Scientist: The target is a type II toxin-antitoxin system VapC family toxin from Candidatus Woesearchaeota, possibly one domain of it.
Target sequence: MRYFFDTYALVEIAEGSLSYEKYLESDAVTLKDNLAELYYFLLKKYDDKTADFFLDKFSKIAVELPITFIAKAMIFKHNHTKTRFSYIDCLGYIYSLENKRIFLTGDRAFEGMENVELVR
Starting binder, a 65-residue minibinder: SEEELEKKLENMSYEELKELYLKILSIGEKADKEDDDKLKNLKSFTRPFRLIHEYMEKKKKEEKK

Predicted structure:
């Protein structure tokens, strides 16, 4: 299975969540933007050495967002203002759709949406 | 076993836990250079990491009052 790890998934994996362990053997990618959010979370909750470690580990699956996807992602955000998706959520979700990857998250705001695997 | 690891962590001081944590970070950094599978080995580090940090917080509360 081919996945996209959103920030929620990255955090759960870093914190040793059992429900996310099976996805570590998957073909997964994430955006550098998601890694920035992960780093800041780890810096606040733990320390810079922990944040550095996981940034290094997840950098191996980091991909660039093609410029052509920006408009689609922002149109998506514009059409879903009530859910208050972040810019990064929208970028990752649209990247996932365009690259035929399942958007892996535990954020209930995505519940019922196309191409989402919701794991808590 | 995880039970055996928890018993060991429970008996360690804050400084010993911190040294173990740094040792595991070093092992994890080295393992990446030798493995082509991007995230395959990550789970072997995340479970110990979480446990070590939980016990570090417990020891910090017990020793720093």
């Amino acid at each position: 299975m081919r996945y996209f790890f959103d920030t929620y998934a990255l955090v759960e994996i870093a914190e040793g969540s059992l429900s996310y362990e099976k996805y570590l053997e998957s073909d997964a990618v994430t955006l550098k933007d998601n890694l920035a959010e992960l780093y800041y979370f780890l810096l606040k909750k733990y320390d810079d050495k922990t944040a550095d470690f996981f940034l290094d580990k997840f950098s191996k699956i980091a991909v660039e967002l093609p410029i052509t996807f920006i408009a689609k992602a922002m149109i998506f955000k514009h059409n879903h203002t009530k859910t208050r998706f972040s810019y990064i959520d929208c970028l990752g979700y649209i990247y996932s759709l365009e690259n035929k990857r399942i958007f892996l998250t535990g954020d209930r705001a995505f519940e019922g949406m196309e191409n989402v695997e919701l794991v808590r | 076993s995880e039970e055996e690891l928890e018993k060991k962590l429970e008996n360690m001081s804050y400084e010993e836990l911190k040294e173990l944590y740094l040792k595991i970070l070093s092992i994890g950094e080295k393992a990446d250079k030798e493995d082509d599978d991007k995230l395959k080995n990550l789970k072997s580090f995340t479970r110990p990491f979480r446990l070590i940090h939980e016990y570090m917080e417990k020891k910090k509360k017990e020793e720093k009052k």

Colleague: The structures and the binding outcomes here are all computed, not measured, so experiments could tell a different story.

Scientist: I'd welcome your opinion on whether Y21F, G28F, E29I and L39Y together push the affinity of the binder up or down.

Colleague: Down, by prediction, so the starting design stays the incumbent. On the binder's helix 2, Y21 hydrogen-bonds to target T50, G28's backbone bonds to K57, and E29 packs against F53. L39, opening helix 3, rests on L24, F58 and I61. The mutant has no pose firm enough to read. Y21F does remove the hydroxyl that allowed a side-chain hydrogen bond, but four edits came together, so none can be singled out.

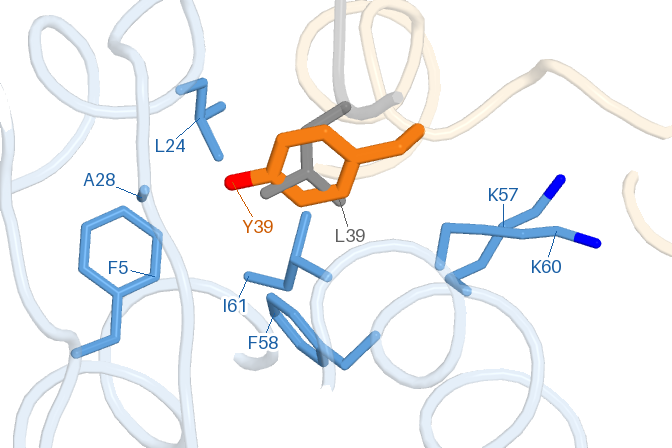
Close-up of L39Y near target residues L24, K57, F58 and I61, with the old side chain in gray, the new one in orange and the target in blue. These views use one predicted model apiece and draw its polar contacts as dashes; the text follows the consensus of the predictions, so the two can differ.

Scientist: Would H53F help or hurt the interaction with the target?

Colleague: Neither, really: predicted binding is about the same, and the edit isn't carried forward. H53 sits late in helix 3 and packs on the target's Y46. F53 does too, probably because both rings offer a flat face to that tyrosine. Elsewhere the changes are small and mixed: Y21 now packs on T50, while T46 loses A14 and D32 loses a backbone hydrogen bond to K60.

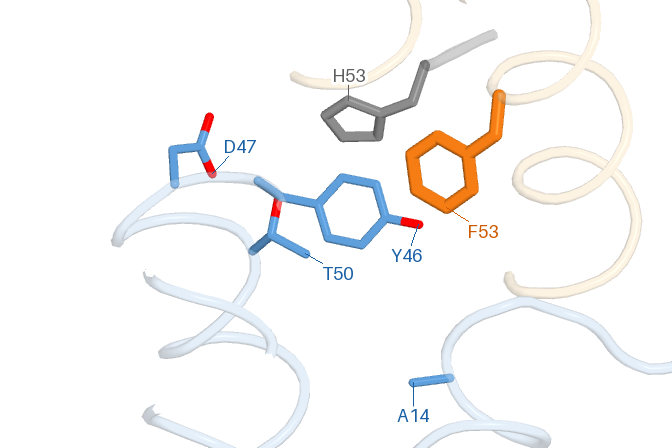
Close-up of H53F beside target residues Y46, D47 and T50.

Scientist: I only have budget for variants that improve binding. Does L22D qualify?

Colleague: It qualifies; predicted binding goes up, and L22D joins the incumbent. L22 is on helix 2, where it only grazes the target's K49. D22 lies near D47, a like charge that should be mildly unfavorable, and R47 of the binder loses its packing on L18. The listed contacts therefore don't explain the gain. At most, a leucine touching so little had little to lose by becoming polar.

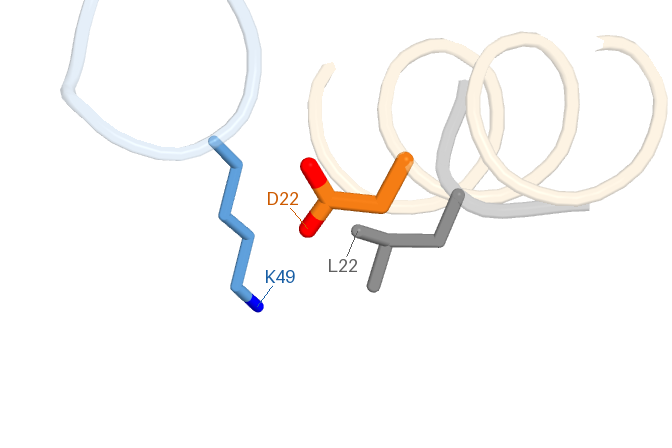
Close-up of L22D next to target residue K49.

Scientist: Is the L42D variant going to bind the target worse?

Colleague: Yes, far worse by prediction, and the incumbent is unchanged. L42, in helix 3, packs on the target's F53, F54, K57 and F58. With D42 the model finds no trustworthy placement for the binder. This is a single edit, so the inference is fairly direct: a charged side chain is a poor replacement for a greasy one among three phenylalanines.

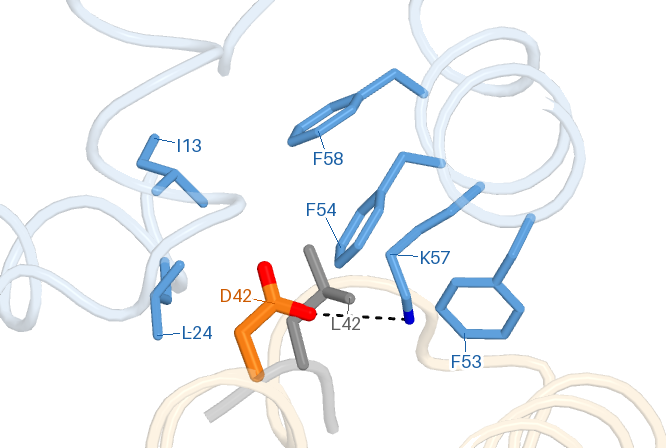
Close-up of L42D among target residues F53, F54, K57 and F58.

Scientist: Is binding gained or reduced with Y21H, L25N and K40Q?

Colleague: Reduced, and by a wide margin in the prediction, so none of the three is kept. On helix 2, Y21 hydrogen-bonds to T50, and L25 packs on K49, T50 and F53. K40, on helix 3, lies loosely beside L24 and E25. The mutant's pose is too uncertain to show replacement contacts. L25N puts a polar group where a hydrophobic one met F53, which may contribute, but the edits can't be separated.

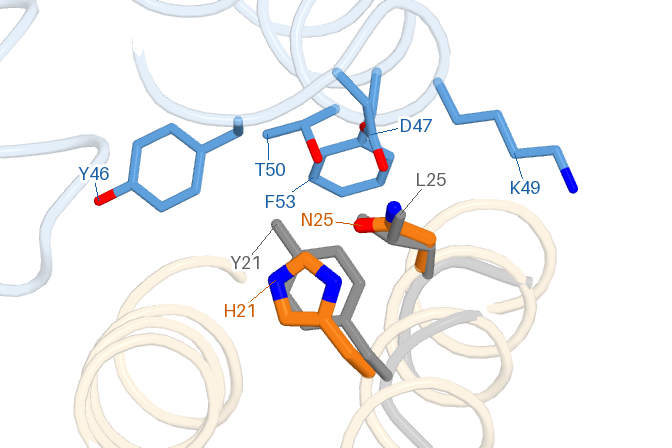
Close-up of L25N and Y21H near target residues D47, K49, T50 and F53.

Scientist: I'd welcome your opinion on whether G28W, D32E, N41E and H53N push the affinity up or down.

Colleague: Down, and steeply, in the prediction; the incumbent stands. G28 is a small residue lightly touching F53 from helix 2. Further along that helix, D32 makes salt bridges to K57 and K60. On helix 3, N41 has no steady contact, while H53 packs on Y46 and its side chain hydrogen-bonds to the backbone of K45. No reliable pose emerges for the mutant. G28W is the largest change in size and could clash, though the group hides which edit matters.

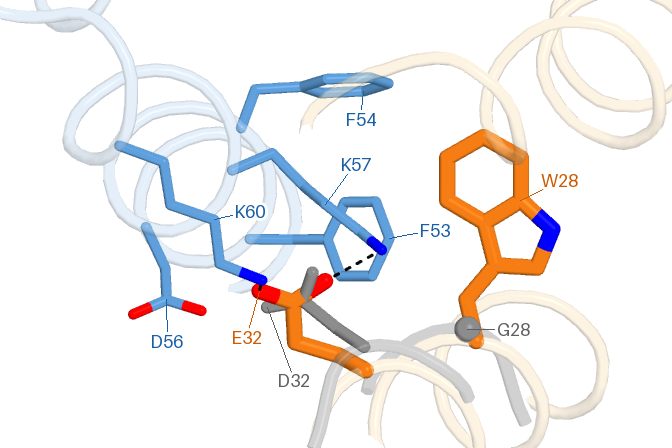
Close-up of D32E and G28W near target residues F53, D56, K57 and K60.

Scientist: Would L25H, D37Q, T46M and F49L help or hurt the interaction with the target?

Colleague: Hurt, badly, according to the prediction, so the incumbent keeps its residues. L25 covers K49, T50 and F53 from helix 2. On helix 3, T46 packs on A14 and F54, and F49 on A14, Y46 and F54. D37, in the loop between those helices, has no steady contact. The mutant can't be placed with confidence. L25H again makes position 25 more polar, a plausible cost, but one of four simultaneous edits.

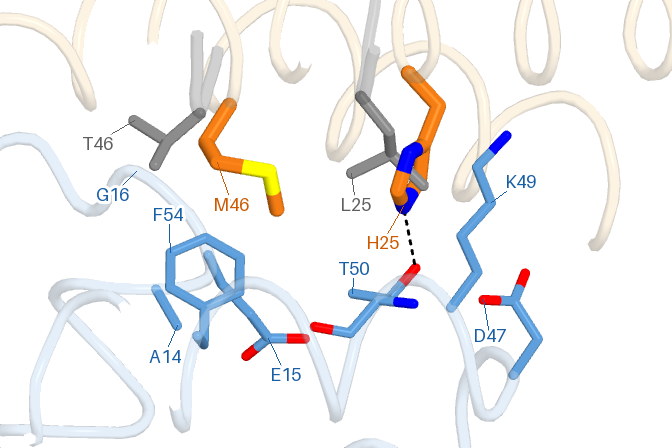
Close-up of T46M and L25H near target residues A14, K49, T50 and F54.

Scientist: I only have budget for variants that improve binding. Does F49H qualify?

Colleague: It qualifies; predicted binding goes up by a large step, and H49 enters the incumbent. F49 packed on A14, Y46 and F54 from helix 3. H49 gives up A14 and F54, keeps Y46, and adds T50, both by packing and by a hydrogen bond. The likely reason is that histidine keeps an aromatic ring for Y46 while offering the polar T50 a partner. Y21 also gains a hydrogen bond to D47.

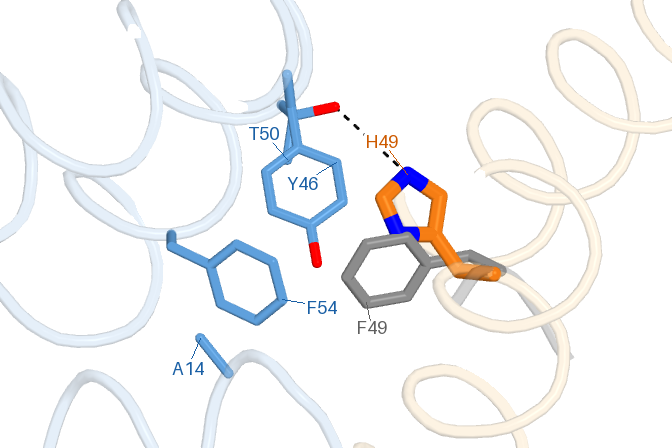
Close-up of F49H near target residues A14, Y46, T50 and F54.

Scientist: Is the E29N variant going to bind the target worse?

Colleague: Yes, far worse in the prediction, and E29 stays. It sits on helix 2 and packs on the target's F53. N29 comes without a dependable pose, so its own contacts can't be read. Losing one packing contact hardly accounts for so large a drop. What the edit certainly removes is a negative charge, and with the positive K57 in the neighborhood, that may be the cost.

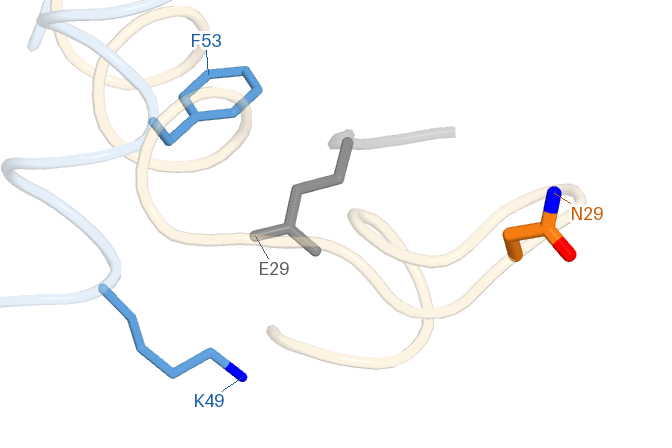
Close-up of E29N, laid onto the earlier design's pose, near target residues K49 and F53.

Scientist: Is binding gained or reduced with T46F?

Colleague: Reduced, by a large amount in the prediction, so T46 remains in the incumbent. That's surprising from the contacts alone. From helix 3, T46 packs on A14 and F54; F46 loses A14 but reaches I13, G16, L24 and F54. Around the loop, K38's backbone hydrogen bond to K57 disappears while G28's backbone gains one. These changes don't explain the size of the loss. More contact isn't automatically better binding.

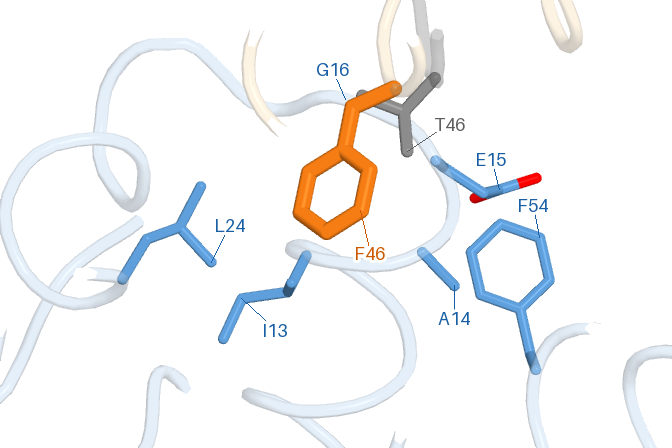
Close-up of T46F near target residues I13, A14, G16, L24 and F54.

Scientist: I'd welcome your opinion on whether D36E pushes the affinity of the binder up or down.

Colleague: Down, by prediction, and D36 is retained. This residue is in the loop joining helices 2 and 3, at the fringe of K57 and K60. E36 has no steady contact, and nearby K38 loses its backbone hydrogen bond to K57 while L39 stops packing on that lysine. The charge is the same, so the extra length is the more likely culprit, perhaps by disturbing the loop.

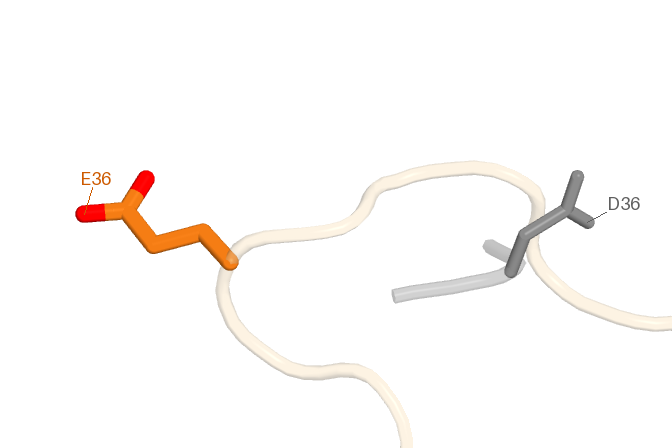
Close-up of D36E, with the old binder laid onto the new pose and no target residue close enough to be drawn.

Scientist: Would D36P help or hurt the interaction with the target?

Colleague: Help, the prediction says, so P36 goes into the incumbent. Its own contacts hardly change: like D36, it just skims K57 and K60. Elsewhere, D32 on helix 2 now packs on F53 as well. Since the negative charge is gone, that charge can't be essential here. Proline is stiffer than aspartate, so a steadier loop is a reasonable guess, though the contacts can't confirm it.

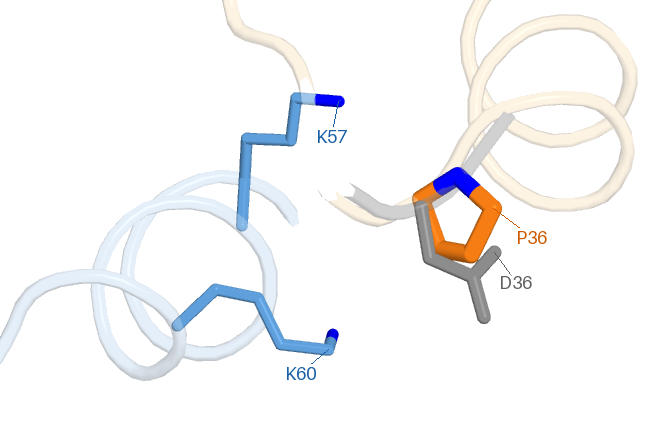
Close-up of D36P near target residues K57 and K60.

Scientist: I only have budget for variants that improve binding. Do Y21A, H53W and E57D qualify?

Colleague: They qualify as a set; predicted binding goes up, and all three are carried forward. A21 drops the hydrogen bonds Y21 made to D47 and T50. W53 gives up H53's contacts with K45 but packs on Y46 and D47. Position 57, near the end of helix 3, has no steady contact before or after. On helix 2, K18 now forms a salt bridge with D47, and D22 one with K49. Those opposite-charge pairs may compensate for the lost tyrosine, but no single edit earns the credit.

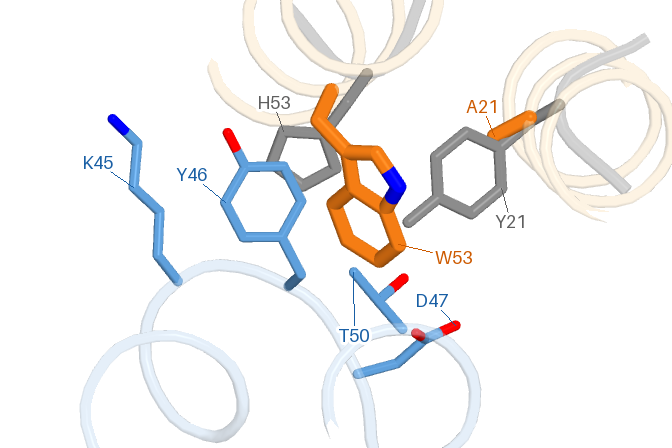
Close-up of H53W and Y21A near target residues K45, Y46, D47 and T50.

Scientist: Is the R47K variant going to bind the target worse?

Colleague: No, about equally, as far as the prediction can tell, and the incumbent keeps R47. This helix 3 residue packs on G16. K47 only brushes E15, G16 and L18. Both side chains are long and positively charged, which probably explains why the swap matters so little.

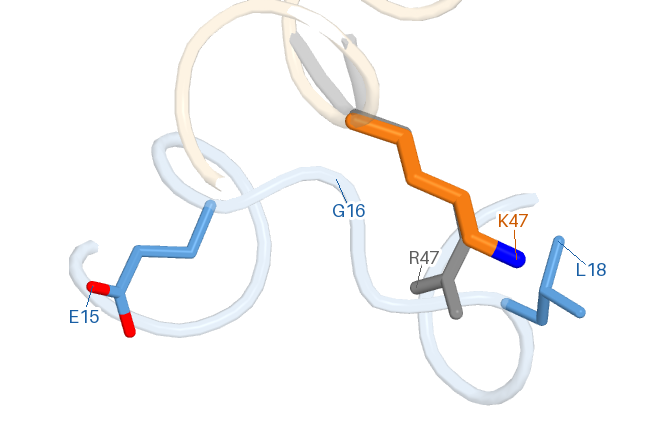
Close-up of R47K near target residues E15, G16 and L18.

Scientist: Is binding gained or reduced with S13N, E29N and T46F?

Colleague: Reduced, heavily, in the prediction; none is adopted. S13 lies in the loop before helix 2 and touches nothing steadily, nor does N13. N29 still packs on F53 and even hydrogen-bonds to K57. F46 packs on I13 and F54 but loses A14. Meanwhile the backbones of P36 and K38 both lose hydrogen bonds to K57. E29N and T46F each scored far worse alone in an earlier incumbent, so either could be responsible. For E29N, the lost negative charge remains a fair suspicion.

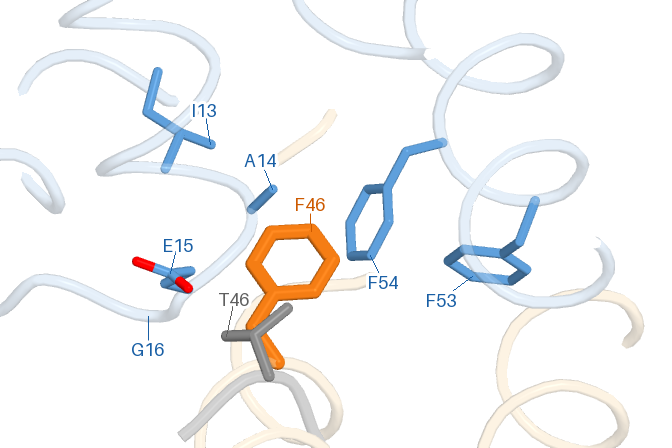
Close-up of T46F near target residues I13, A14, F53 and F54.

Scientist: I'd welcome your opinion on whether S26D, D37G, K43F and T46F push the affinity up or down.

Colleague: Up, by prediction, and all four join the incumbent. On helix 2, D26 makes a salt bridge with K49, where S26 had no steady contact. G37, in the loop, loses a slight touch on K60. On helix 3, K43 only grazed E21 and L24, whereas F43 packs on both plus I13 and G16. F46 covers I13, A14, F53 and F54. So T46F, unfavorable before, is now part of a better set. Perhaps the neighboring F43 helps make a shared hydrophobic patch, but the combination doesn't prove it.

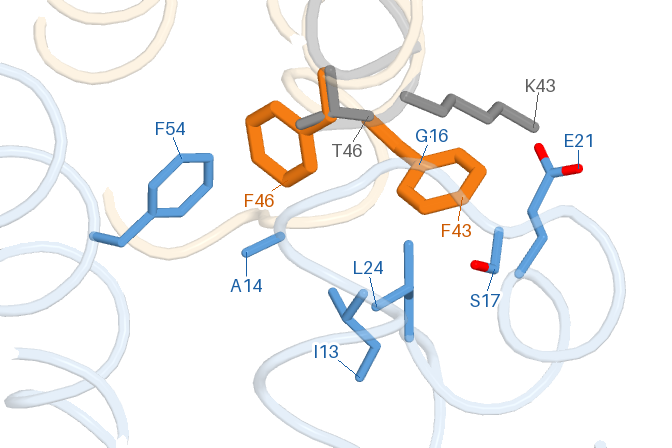
Close-up of T46F and K43F near target residues I13, A14, G16, E21, L24 and F54.

Scientist: Would L39V, F46V, R47Q and W53K help or hurt the interaction with the target?

Colleague: Hurt, severely, in the prediction, so the incumbent holds. All four are on helix 3. V39 trades F58 for L24. V46 keeps A14 and F54 and meets G16, but loses I13 and F53. Q47's side chain hydrogen-bonds to the backbone of G16. K53 still packs on Y46 and gains a salt bridge with D47. E29 loses its salt bridge with K57. Shrinking F46 probably costs hydrophobic cover, but its share can't be isolated.

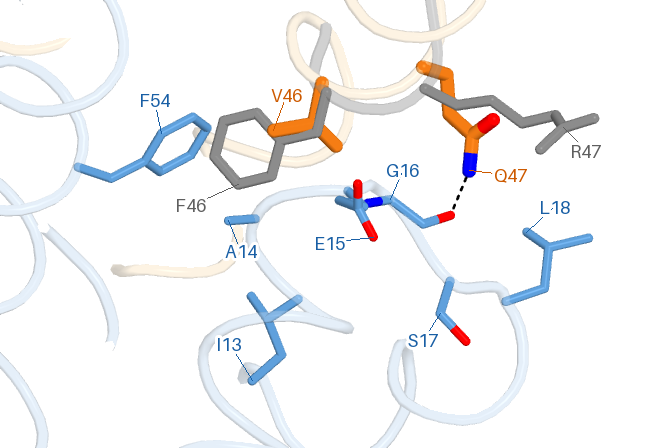
Close-up of F46V and R47Q near target residues I13, A14, G16 and F54.

Scientist: I only have budget for variants that improve binding. Does F43T qualify?

Colleague: It doesn't; predicted binding goes down a long way, and F43 stays. F43 packs on I13, G16, E21 and L24 from helix 3, while T43 keeps only L24. Nothing else is edited, so the loss belongs to this position. Threonine is smaller and more polar, and likely leaves the hydrophobic I13 and L24 poorly covered.

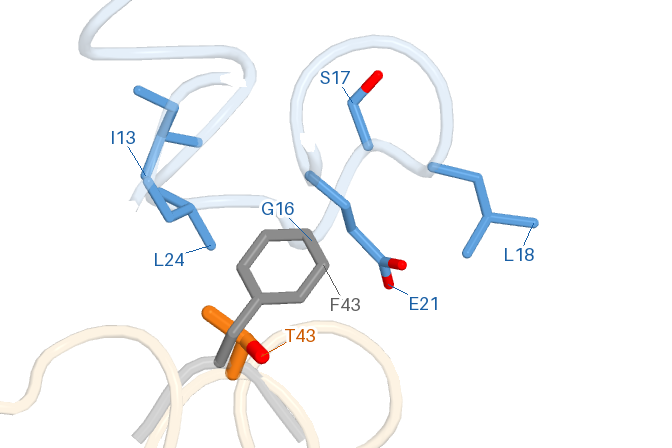
Close-up of F43T near target residues I13, G16, E21 and L24.

Scientist: Is the mutant with L25Y, K40V and R47P going to bind the target worse?

Colleague: Yes, far worse by prediction, and the incumbent is kept. Y25 still packs on K49 and F53 but loses T50. V40 stays against E25, though without lysine's positive charge. P47 loses R47's light touch on E15 and G16. The whole pose also shifts, and F43 loses G16 and E21. Proline within a helix tends to disrupt it, so R47P is a suspect, but not a proven one.

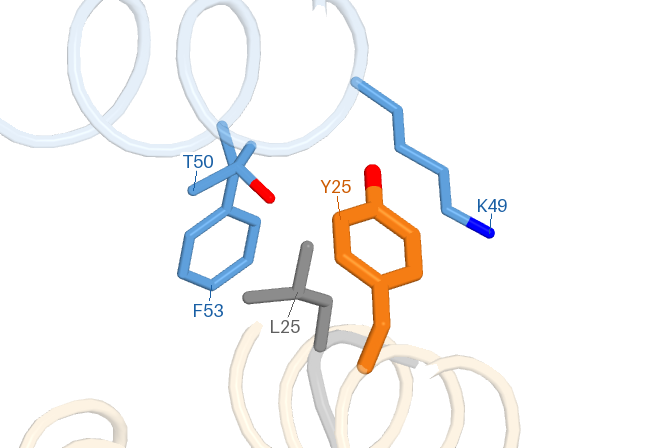
Close-up of L25Y near target residues K49, T50 and F53.

Scientist: So which design is best overall, and what does it look like?

Colleague: The incumbent that took on S26D, D37G, K43F and T46F. It is predicted to bind far better than the starting design, with a confidently modelled interface.
Final binder sequence: SEEELEKKLENMSYEELKELADKILDIGEKADKEDPGKLKNLFSFFRPHRLIWEYMDKKKKEEKK

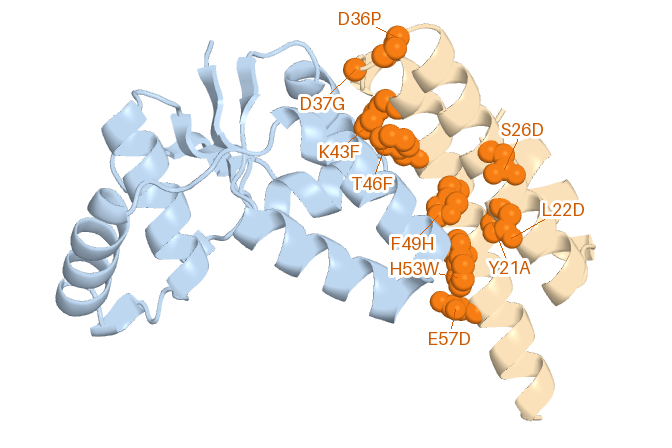
The whole final complex, with the target in pale blue, the binder in pale orange, and side chains that differ from the start as orange spheres.

Scientist: What does this target want from a binder?

Colleague: The predictions favor a hydrophobic stripe on helix 3. L42 should stay greasy against the target's phenylalanines, and F43 should stay large and aromatic over I13 and L24; single edits support both. F46 extends that patch, but T46F was predicted to help only alongside other edits, so its value depends on context. L25 on helix 2 looks best as leucine: N, H and Y all appeared in losing groups, never alone.

At the Y46 and T50 end, H49 has the strongest single-edit support: a ring that can also hydrogen-bond. An aromatic residue at 53 seems suitable, with W53 in the best design, though H and F were predicted to be equivalent there.

Around the target's lysines, acids are favored. E29 is the clearest case, while D26 and D32 form salt bridges but were never tested alone. D22 helped alone, for reasons the contacts leave open. K18 pairs with the acidic D47.

What to avoid: a charge at 42, a small polar residue at 43, or loss of the acid at 29. In the loop, position 36 favors proline over a longer acid. Position 47 tolerates lysine, but proline there is a risk. And don't judge an edit by contact count alone: T46F gained contacts and was still predicted to lose binding.